Student: The target is an HTH gntR-type domain-containing protein from Chloroflexota.

Target sequence: MQIRENGPITVTEYVVNSIRERILAGYYAAGARLDQQTLIEDLGVSLIPVRESLRQLEVEGLVQIHPHRGAFVAELSITELKEIYLVREVLEETAAQLAVPKFTAQKLDDLAALIERMESATDGNDYAQLFNLNRTYHFTIYEASDNSLLIQMISRLWDRSRRYRQLYTHLPKRAAQAFVEHKDIYAACKAGDIFAAGAAVRNNVRQTTIGILENFCGEIK

Starting minibinder: MRRRSRRYREEEFDELFEELKPVLRNFFKEYRELTGEGPDDEDYEEFMEKARPLLKELLEEILEQ

Folding the sequences together gives this model.
């Protein structure tokens, strides 16, 4: 067994990644039962890594474990996704516009450093780090708005959208697209262009919605 | 409800409401262009004052979850 940081992935990490990819690709449909014996046979692994993986996927919001009934692919609400992300677009565009006039040179340097860290995490396939860095990047911007109520509301919406944000991190080629979007946000911030920065943040949020919808069969409810 | 403690001051909401107006104006302009419905520029301030309590309820729901 290898340590994840600079070595091969563990068996549990392999199983988690395999199940997640199958859920994202629609091979395991929303609401479908994830039978442990079938997973053992399909993936060529033992029971313990399968159980650990299902618990991890439940933490990520992709699996729901019911006592006495087993594990199921989580139902993703297209309606909830659209509603949360529409409100996020409005609030986060507002926060970016308020923040831009207040940026210091140090804040801009901090944002540039975060972009480099996200690039390194992408190159290393460190999805957990990328997930955390994405939040840090956005909230570094929003904190400069100096509007505590706005920041609190955005934070709550980010918490409620956790499973969609997990999906976003693992969508095919989404990391490369998001990297360009984050650089566009930075360029607008560096230029001091209030409305371009707001629009770039709004686009980043909107493209996540589009990316999730394009990769799932259940579109509109 | 009178029994629930507030998570924010009224002044904080008033400030946020004013900051949201220009972003929402553009949103409703786009909506009107697509659908034919929604406030025009001349009616926008009156529309937003009528919408203020509904927006406040939405924000309170966000904060409580």
């Amino acid at each position: 067994m290898q340590i994840r940081e600079n070595g091969p992935i563990t068996v549990t990490e392999y199983v988690v990644n395999s199940i997640r990819e199958r859920i994202l690709a629609g091979y395991y449909a929303a609401g479908a039962r994830l039978d442990q014996q079938t997973l053992i046979e399909d993936l060529g692994v033992s029971l313990i890594p399968v159980r650990e993986s299902l618990r991890q996927l439940e933490v990520e919001g992709l699996v729901q474990i019911h006592p006495h009934r087993g594990a199921f692919v989580a139902e993703l609400s297209i309606t909830e996704l659209k509603e949360i992300y529409l409100v996020r677009e409005v609030l986060e565009e507002t926060a970016a516009q308020l923040a831009v006039p207040k940026f210091t040179a140090q804040k801009l340097d901090d944002l540039a450093a975060l972009i480099e860290r996200m690039e390194s995490a992408t190159d290393g396939n460190d999805y957990a780090q990328l997930f955390n860095l994405n939040r840090t990047y956005h909230f570094t911007i929003y904190e400069a708005s100096d509007n505590s109520l706005l920041i609190q509301m955005i934070s709550r919406l980010w918490d409620r959208s956790r499973r969609y944000r997990q999906l976003y991190t693992h969508l095919p080629k989404r990391a490369a697209q998001a990297f360009v979007e984050h650089k566009d946000i930075y360029a607008a911030c560096k230029a001091g262009d209030i409305f371009a920065a707001g629009a770039a943040v709004r686009n980043n949020v909107r493209q996540t919605t589009i990316g999730i919808l394009e990769n799932f069969c259940g579109e509109i409810k | 409800m009178r029994r629930r403690s507030r998570r924010y001051r009224e002044e904080e909401f008033d400030e946020l409401f004013e900051e949201l107006k220009p972003v929402l104006r553009n949103f409703f302009k786009e909506y009107r262009e697509l659908t034919g419905e929604g406030p025009d520029d001349e009616d926008y301030e009156e529309f937003m004052e009528k919408a203020r309590p509904l927006l406040k309820e939405l924000l309170e729901e966000i904060l409580e979850q």

All structures and outcomes here are computed predictions, with no binding measured.

What happens with threonine in place of the binder's Glu19 and methionine in place of Ile62?

Tutor: The variant ranks worse. In the parent, Glu19 on the first helix rests against target Leu98, and Ile62 on the second against Met153 and Leu157. The variant cannot be placed reliably, so neither replacement can be singled out.

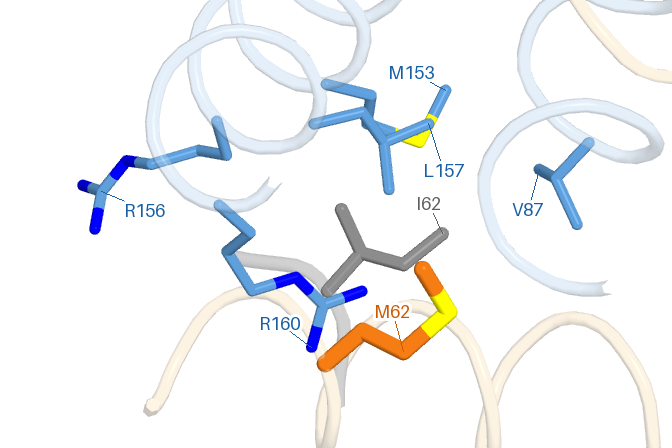
Methionine in place of Ile62, overlaid on the parent's pose near target Met153 and Leu157, with old side chains gray, new ones orange and target residues blue. The close-ups each come from a single predicted structure, whose polar contacts are dashed; the text goes by what most predictions agree on, which may be fewer bonds.

Student: And glutamine in place of Glu12, valine in place of Leu16, methionine in place of Leu20 and lysine in place of Leu59?

Tutor: It ranks far worse, and its position is uncertain. Glu12 only grazes the target, but the parent's Leu16 covers target Leu149, Leu150 and Met153, Leu20 meets Leu91 and Thr94, and Leu59 touches Met153. Disturbing this largely hydrophobic contact probably costs the most.

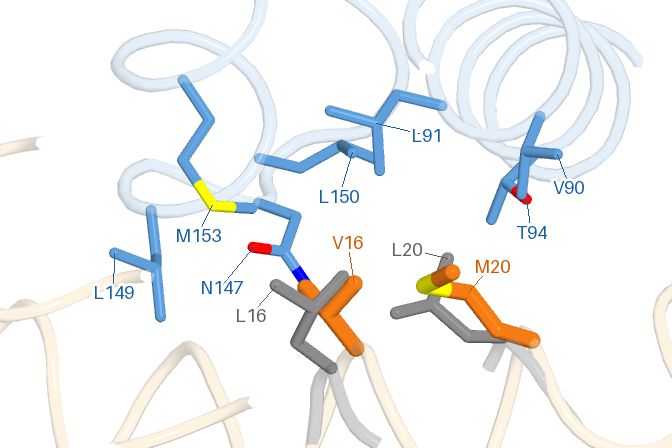
Valine in place of Leu16 and methionine in place of Leu20, overlaid near target Leu91, Leu149 and Leu150.

Student: What about glutamine in place of Phe13, lysine in place of Glu19, arginine in place of Glu30 and isoleucine in place of Leu59?

Tutor: A much weaker binder is expected, with no dependable placement. The parent's Phe13 brushes target Leu149, and Glu30 brushes Arg202. Arginine there could repel the target's arginines, though the other replacements may contribute.

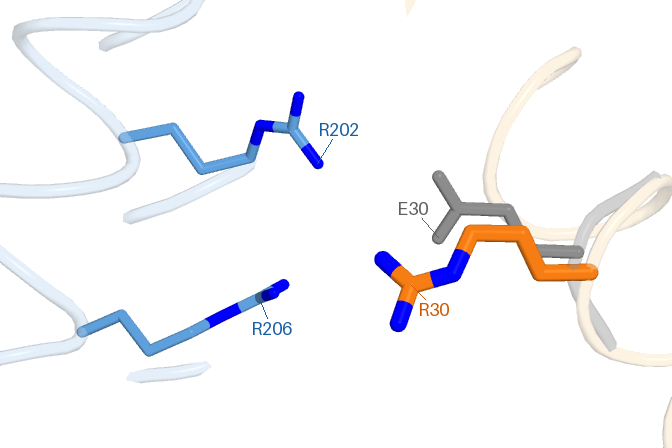
Arginine in place of Glu30, overlaid near target Arg202 and Arg206.

Student: Suppose we put aspartate in place of Glu19, isoleucine in place of Leu20, methionine in place of Leu24 and asparagine in place of Gln65?

Tutor: That ranks worse. The parent's Leu24 lies against target Val90, and Gln65 against Arg160. Reshaping the leucines may spoil the fit, but the model settles on no clear arrangement.

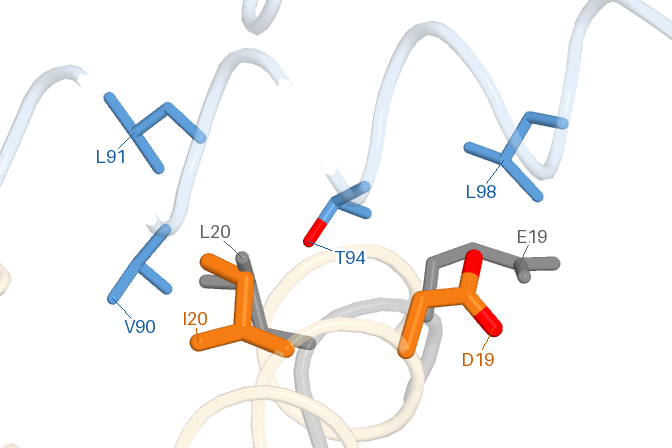
Isoleucine in place of Leu20 and aspartate in place of Glu19, near target Leu91, Thr94 and Leu98.

Student: How about isoleucine in place of Glu19 and histidine in place of Phe27?

Tutor: This ranks better and becomes the parent. Ile19 keeps the contact with target Leu98, now with a hydrophobic side chain. Where Phe27 met target Leu86, His27 reaches Glu89, Val90 and Arg202 and hydrogen-bonds to Glu93. A polar ring plausibly suits this charged patch, although either replacement could be responsible.

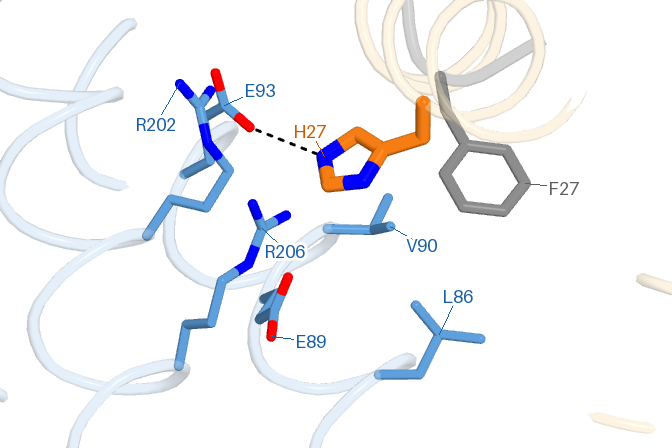
Histidine in place of Phe27, near target Glu89, Val90 and Glu93.

Student: Then arginine in place of His27 and aspartate in place of Glu30?

Tutor: The variant ranks far worse and lacks a trustworthy pose. The parent's Glu30 forms a salt bridge with target Arg206, which the shorter aspartate may struggle to reach. Arginine may also fit poorly where His27 sits beside target Arg202.

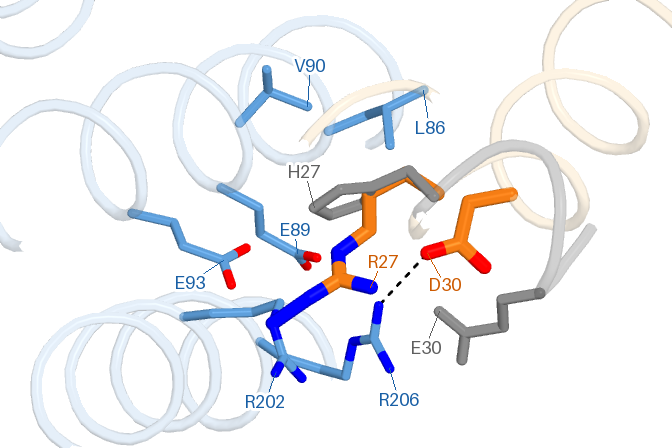
Arginine in place of His27 and aspartate in place of Glu30, near target Glu93, Arg202 and Arg206.

Student: And methionine in place of Arg4 with lysine in place of Leu54?

Tutor: The prediction is a stronger binder, so both carry forward. Neither the loop position 4 nor position 54 on the second helix touches the target consistently, before or after. The contacts leave this gain unexplained.

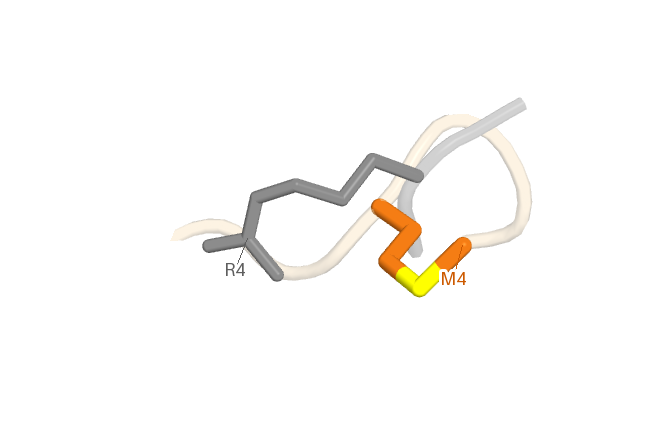
Methionine in place of Arg4, with no target residue close enough to draw.

Student: What about tryptophan in place of Tyr8 and methionine in place of Leu16?

Tutor: The ranking is essentially unchanged, and the parent stays. Trp8 adds target Met153 to the tyrosine's Leu149 contact, Met16 keeps the leucine's partners, and Ile19 gains target Thr94. Extra contact need not bring improvement.

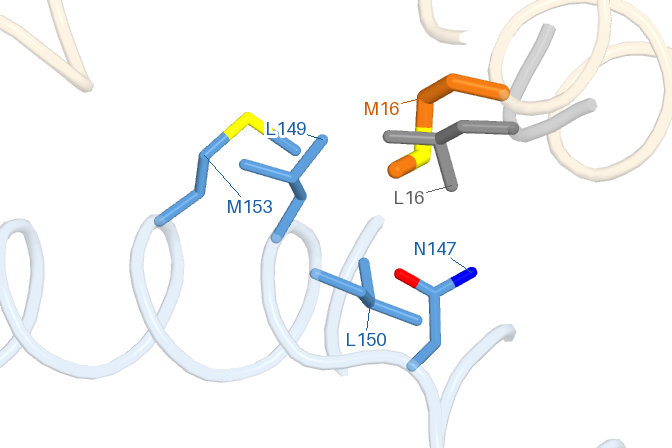
Methionine in place of Leu16, near target Leu149, Leu150 and Met153.

Student: Next, phenylalanine in place of Pro39, methionine in place of Ala51, arginine in place of Pro53 and valine in place of Leu58?

Tutor: It ranks better and is the new parent. None of these positions held steady contact before. Now the binder shifts: Met51 meets target Leu86 and Val87, while Val58 meets Met153, Arg156 and Leu157. Binder Phe13 gains Met153 as Leu16 and Leu59 lose it. Phe39 and Arg53 make no lasting contact, but removing a proline may steady the second helix. The credit is shared.

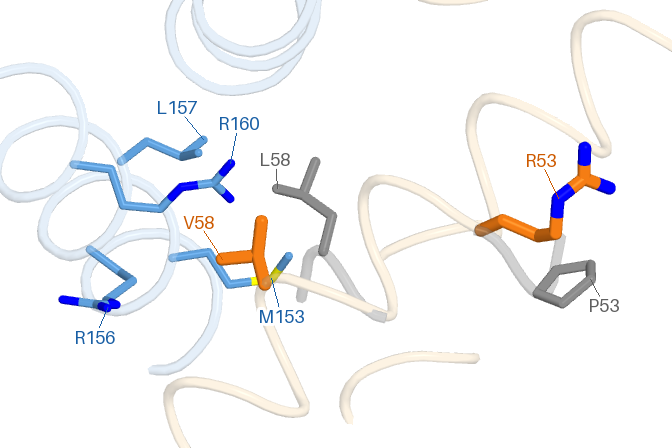
Valine in place of Leu58 and arginine in place of Pro53, with the old binder overlaid on the new pose near target Met153, Arg156 and Leu157.

Student: And lysine in place of Tyr31 with tyrosine in place of Lys54?

Tutor: A stronger binder is expected, and this becomes the parent. Lys54 had come to touch target Val87 and form a salt bridge with Glu83. Tyr54 trades that bridge for contact with Leu157 and a hydrogen bond to Arg160, so its ring and hydroxyl both seem useful. Position 31 stays off the interface, though an indirect effect is possible. Binder Leu59 regains target Met153, while His27 loses its bond to Glu93.

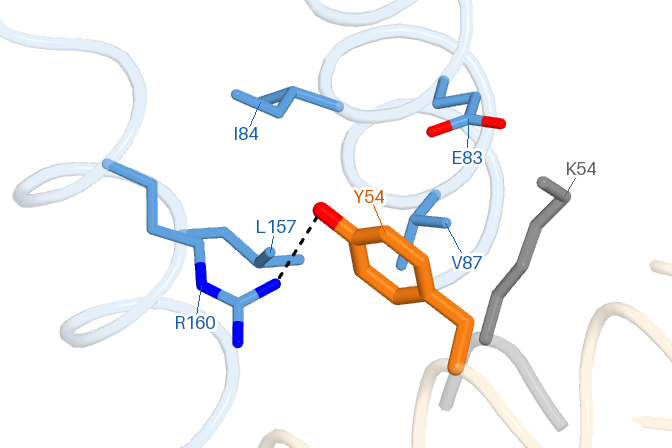
Tyrosine in place of Lys54, near target Val87, Leu157 and Arg160.

Student: What of glutamate in place of Arg9, alanine in place of Leu55, arginine in place of Leu59 and glutamate in place of Gln65?

Tutor: This one ranks worse. Ala55 touches target Met153 but gives up the leucine's Val87 and Leu91 contacts. Arg59 leaves Met153 and only skims Ser148 and Leu149. Positions 9 and 65 lose marginal contacts, so reduced hydrophobic packing is the likelier cause.

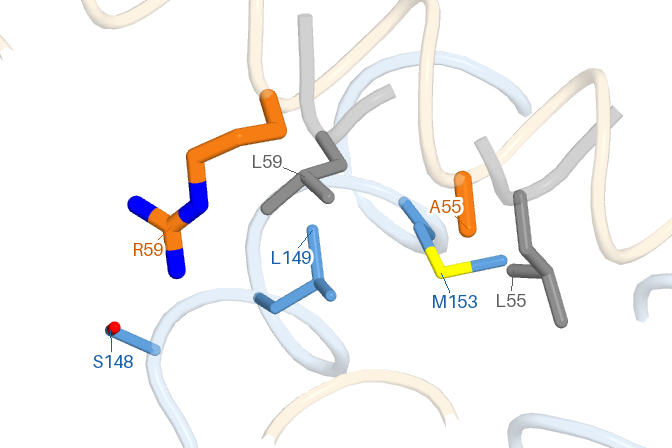
Alanine in place of Leu55 and arginine in place of Leu59, with the old binder overlaid on the new pose near target Leu149 and Met153.

Student: And alanine in place of Leu16 with aspartate in place of Glu30?

Tutor: The model expects a far weaker binder. Ala16 loses target Leu149 and Leu150, and Asp30 loses the bridge to Arg206. Both side chains appear too short. Binder Phe13 and Leu59 also come away from target Met153.

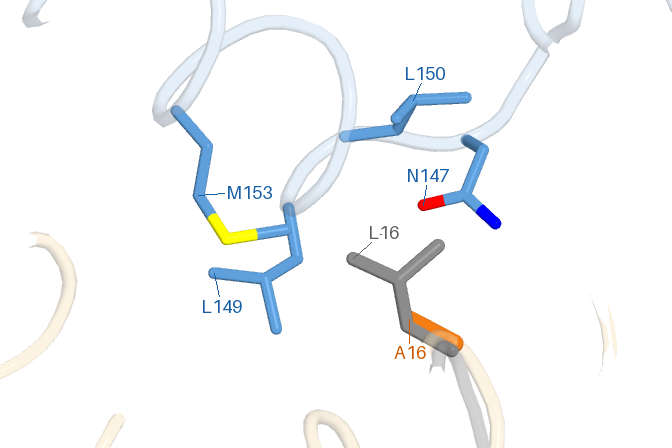
Alanine in place of Leu16, near target Leu149 and Leu150.

Student: How about glycine in place of Arg9 and serine in place of Ile62?

Tutor: It ranks worse. Ser62 hydrogen-bonds to target Arg156, apparently a poor exchange for the isoleucine's fit against Gln152 and Met153. Gly9 loses only glancing contacts, but may loosen the first helix.

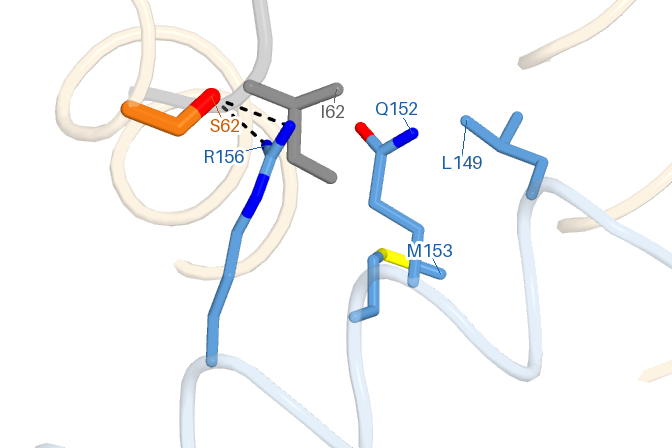
Serine in place of Ile62, near target Gln152, Met153 and Arg156.

Student: Consider methionine in place of Phe13, lysine in place of Glu30, alanine in place of Val58 and glutamine in place of Glu61.

Tutor: That variant ranks far worse, and the binder moves. Met13 loses target Met153, and Ala58 leaves Met153 and Arg156 for Glu83. The salt bridges from Glu30 to target Arg206 and from Glu61 to target Arg160 both vanish. Lost packing and lost charge pairing could each matter.

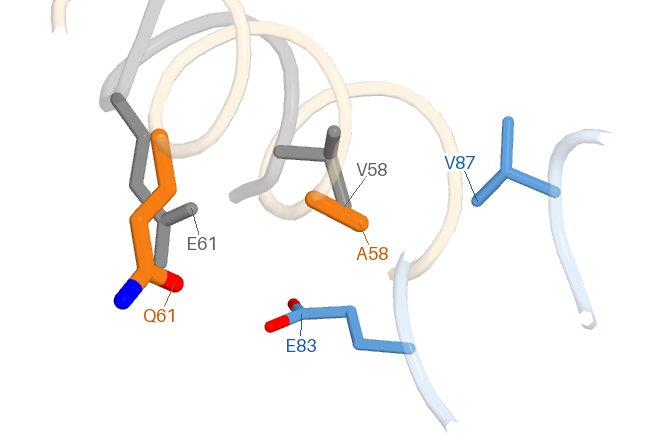
Alanine in place of Val58 and glutamine in place of Glu61, with the old binder overlaid on the new pose near target Glu83 and Val87.

Student: And leucine in place of Phe13 with phenylalanine in place of Leu16?

Tutor: Weaker binding is predicted. Phe16 keeps target Leu149 and Leu150 and adds Leu91 and Met153, but Leu13 loses Met153. The ring may be better placed at 13, although the two effects cannot be separated.

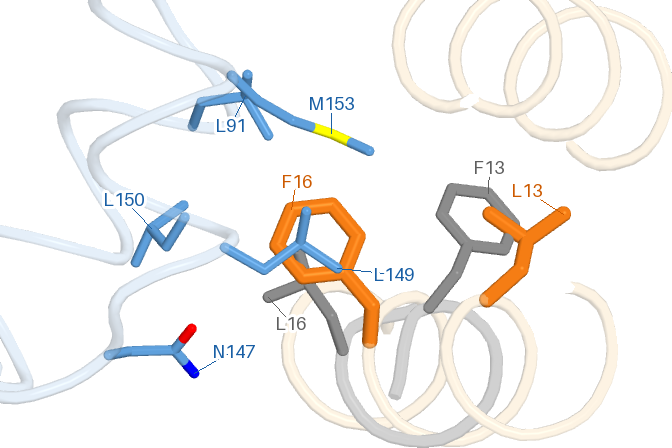
Phenylalanine in place of Leu16 and leucine in place of Phe13, near target Leu91, Leu149 and Met153.

Student: What about tyrosine in place of Arg9 and asparagine in place of Leu16?

Tutor: It ranks about level, so the parent stands. Asn16 gives up target Leu149 and Leu150 but touches Met153 and hydrogen-bonds to Asn147 in a loop. Tyr9 covers Leu149, which the arginine only brushed. These gains may offset the missing leucine.

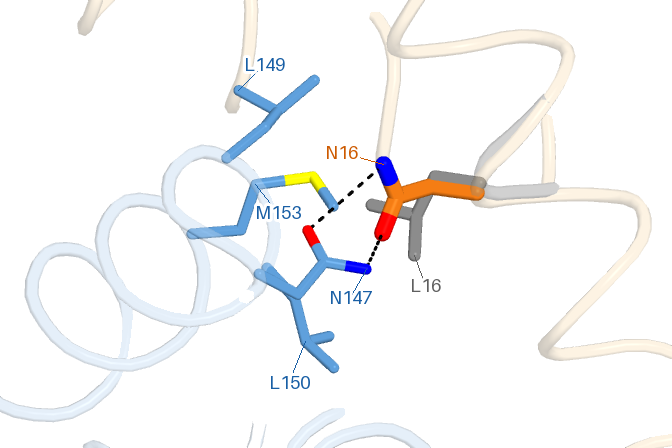
Asparagine in place of Leu16, near target Asn147 and Met153.

Student: And lysine in place of Ser5 with glutamate in place of Gln65?

Tutor: The ranking hardly moves, and neither is kept. Position 5 stays off the interface. Glu65 turns a faint contact with target Arg156 into a salt bridge, perhaps worth little at a flexible chain end.

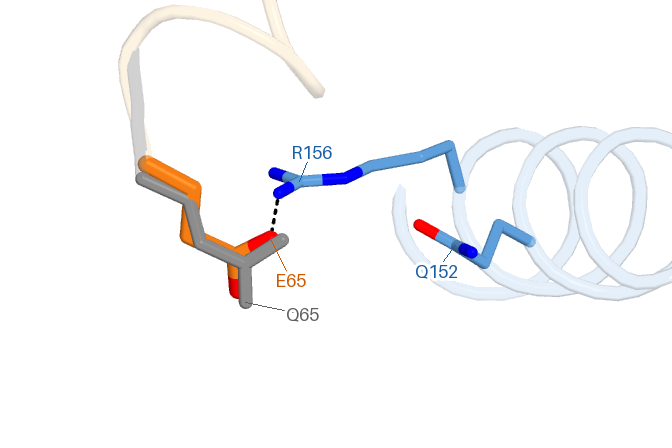
Glutamate in place of Gln65, near target Gln152 and Arg156.

Student: Which design comes out best?

Tutor: The variant that introduces Lys31 and Tyr54, which also carries Met4, Ile19, His27, Phe39, Met51, Arg53 and Val58. It ranks far better than the start, with a confidently predicted interface.

Its sequence is: MRRMSRRYREEEFDELFEILKPVLRNHFKEKRELTGEGFDDEDYEEFMEKMRRYLKEVLEEILEQ

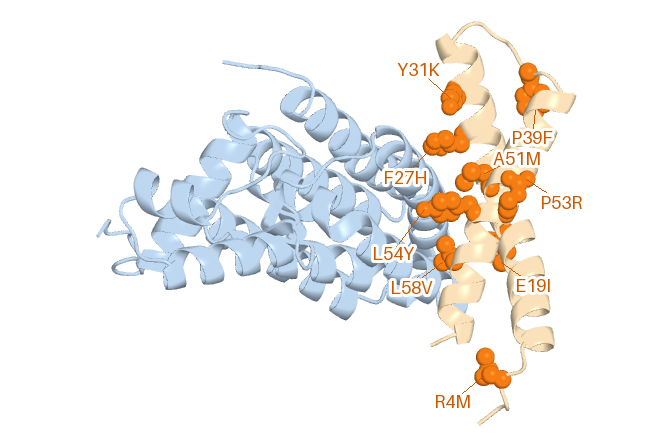
The final complex, with the target pale blue, the binder pale orange and side chains differing from the start as orange spheres.

Student: So what does this target want from a binder?

Tutor: The predictions favor two helices laying hydrophobic side chains along the target's helices. On the binder's first helix, Phe13 meets target Met153, Leu16 covers Leu149 and Leu150, and Leu20, Val23 and Leu24 line the stretch from Val90 to Thr94. On the second, Met51 and Leu55 flank target Val87, while Val58, Leu59 and Ile62 gather around Met153.

At the edges, they favor polar rings and acids with enough reach: binder His27 hydrogen-bonds to target Glu89, Tyr54 to Arg160, and Glu30 and Glu61 pair with Arg206 and Arg160 respectively.

They argue against shortening Glu30 or reversing its charge, removing the ring at 13, putting a positive charge at 59, or shrinking 16, 55, 58 or 62 to alanine or serine. Position 16 does tolerate methionine or asparagine alongside a nearby aromatic replacement. Since every variant combines replacements, these preferences remain inferences.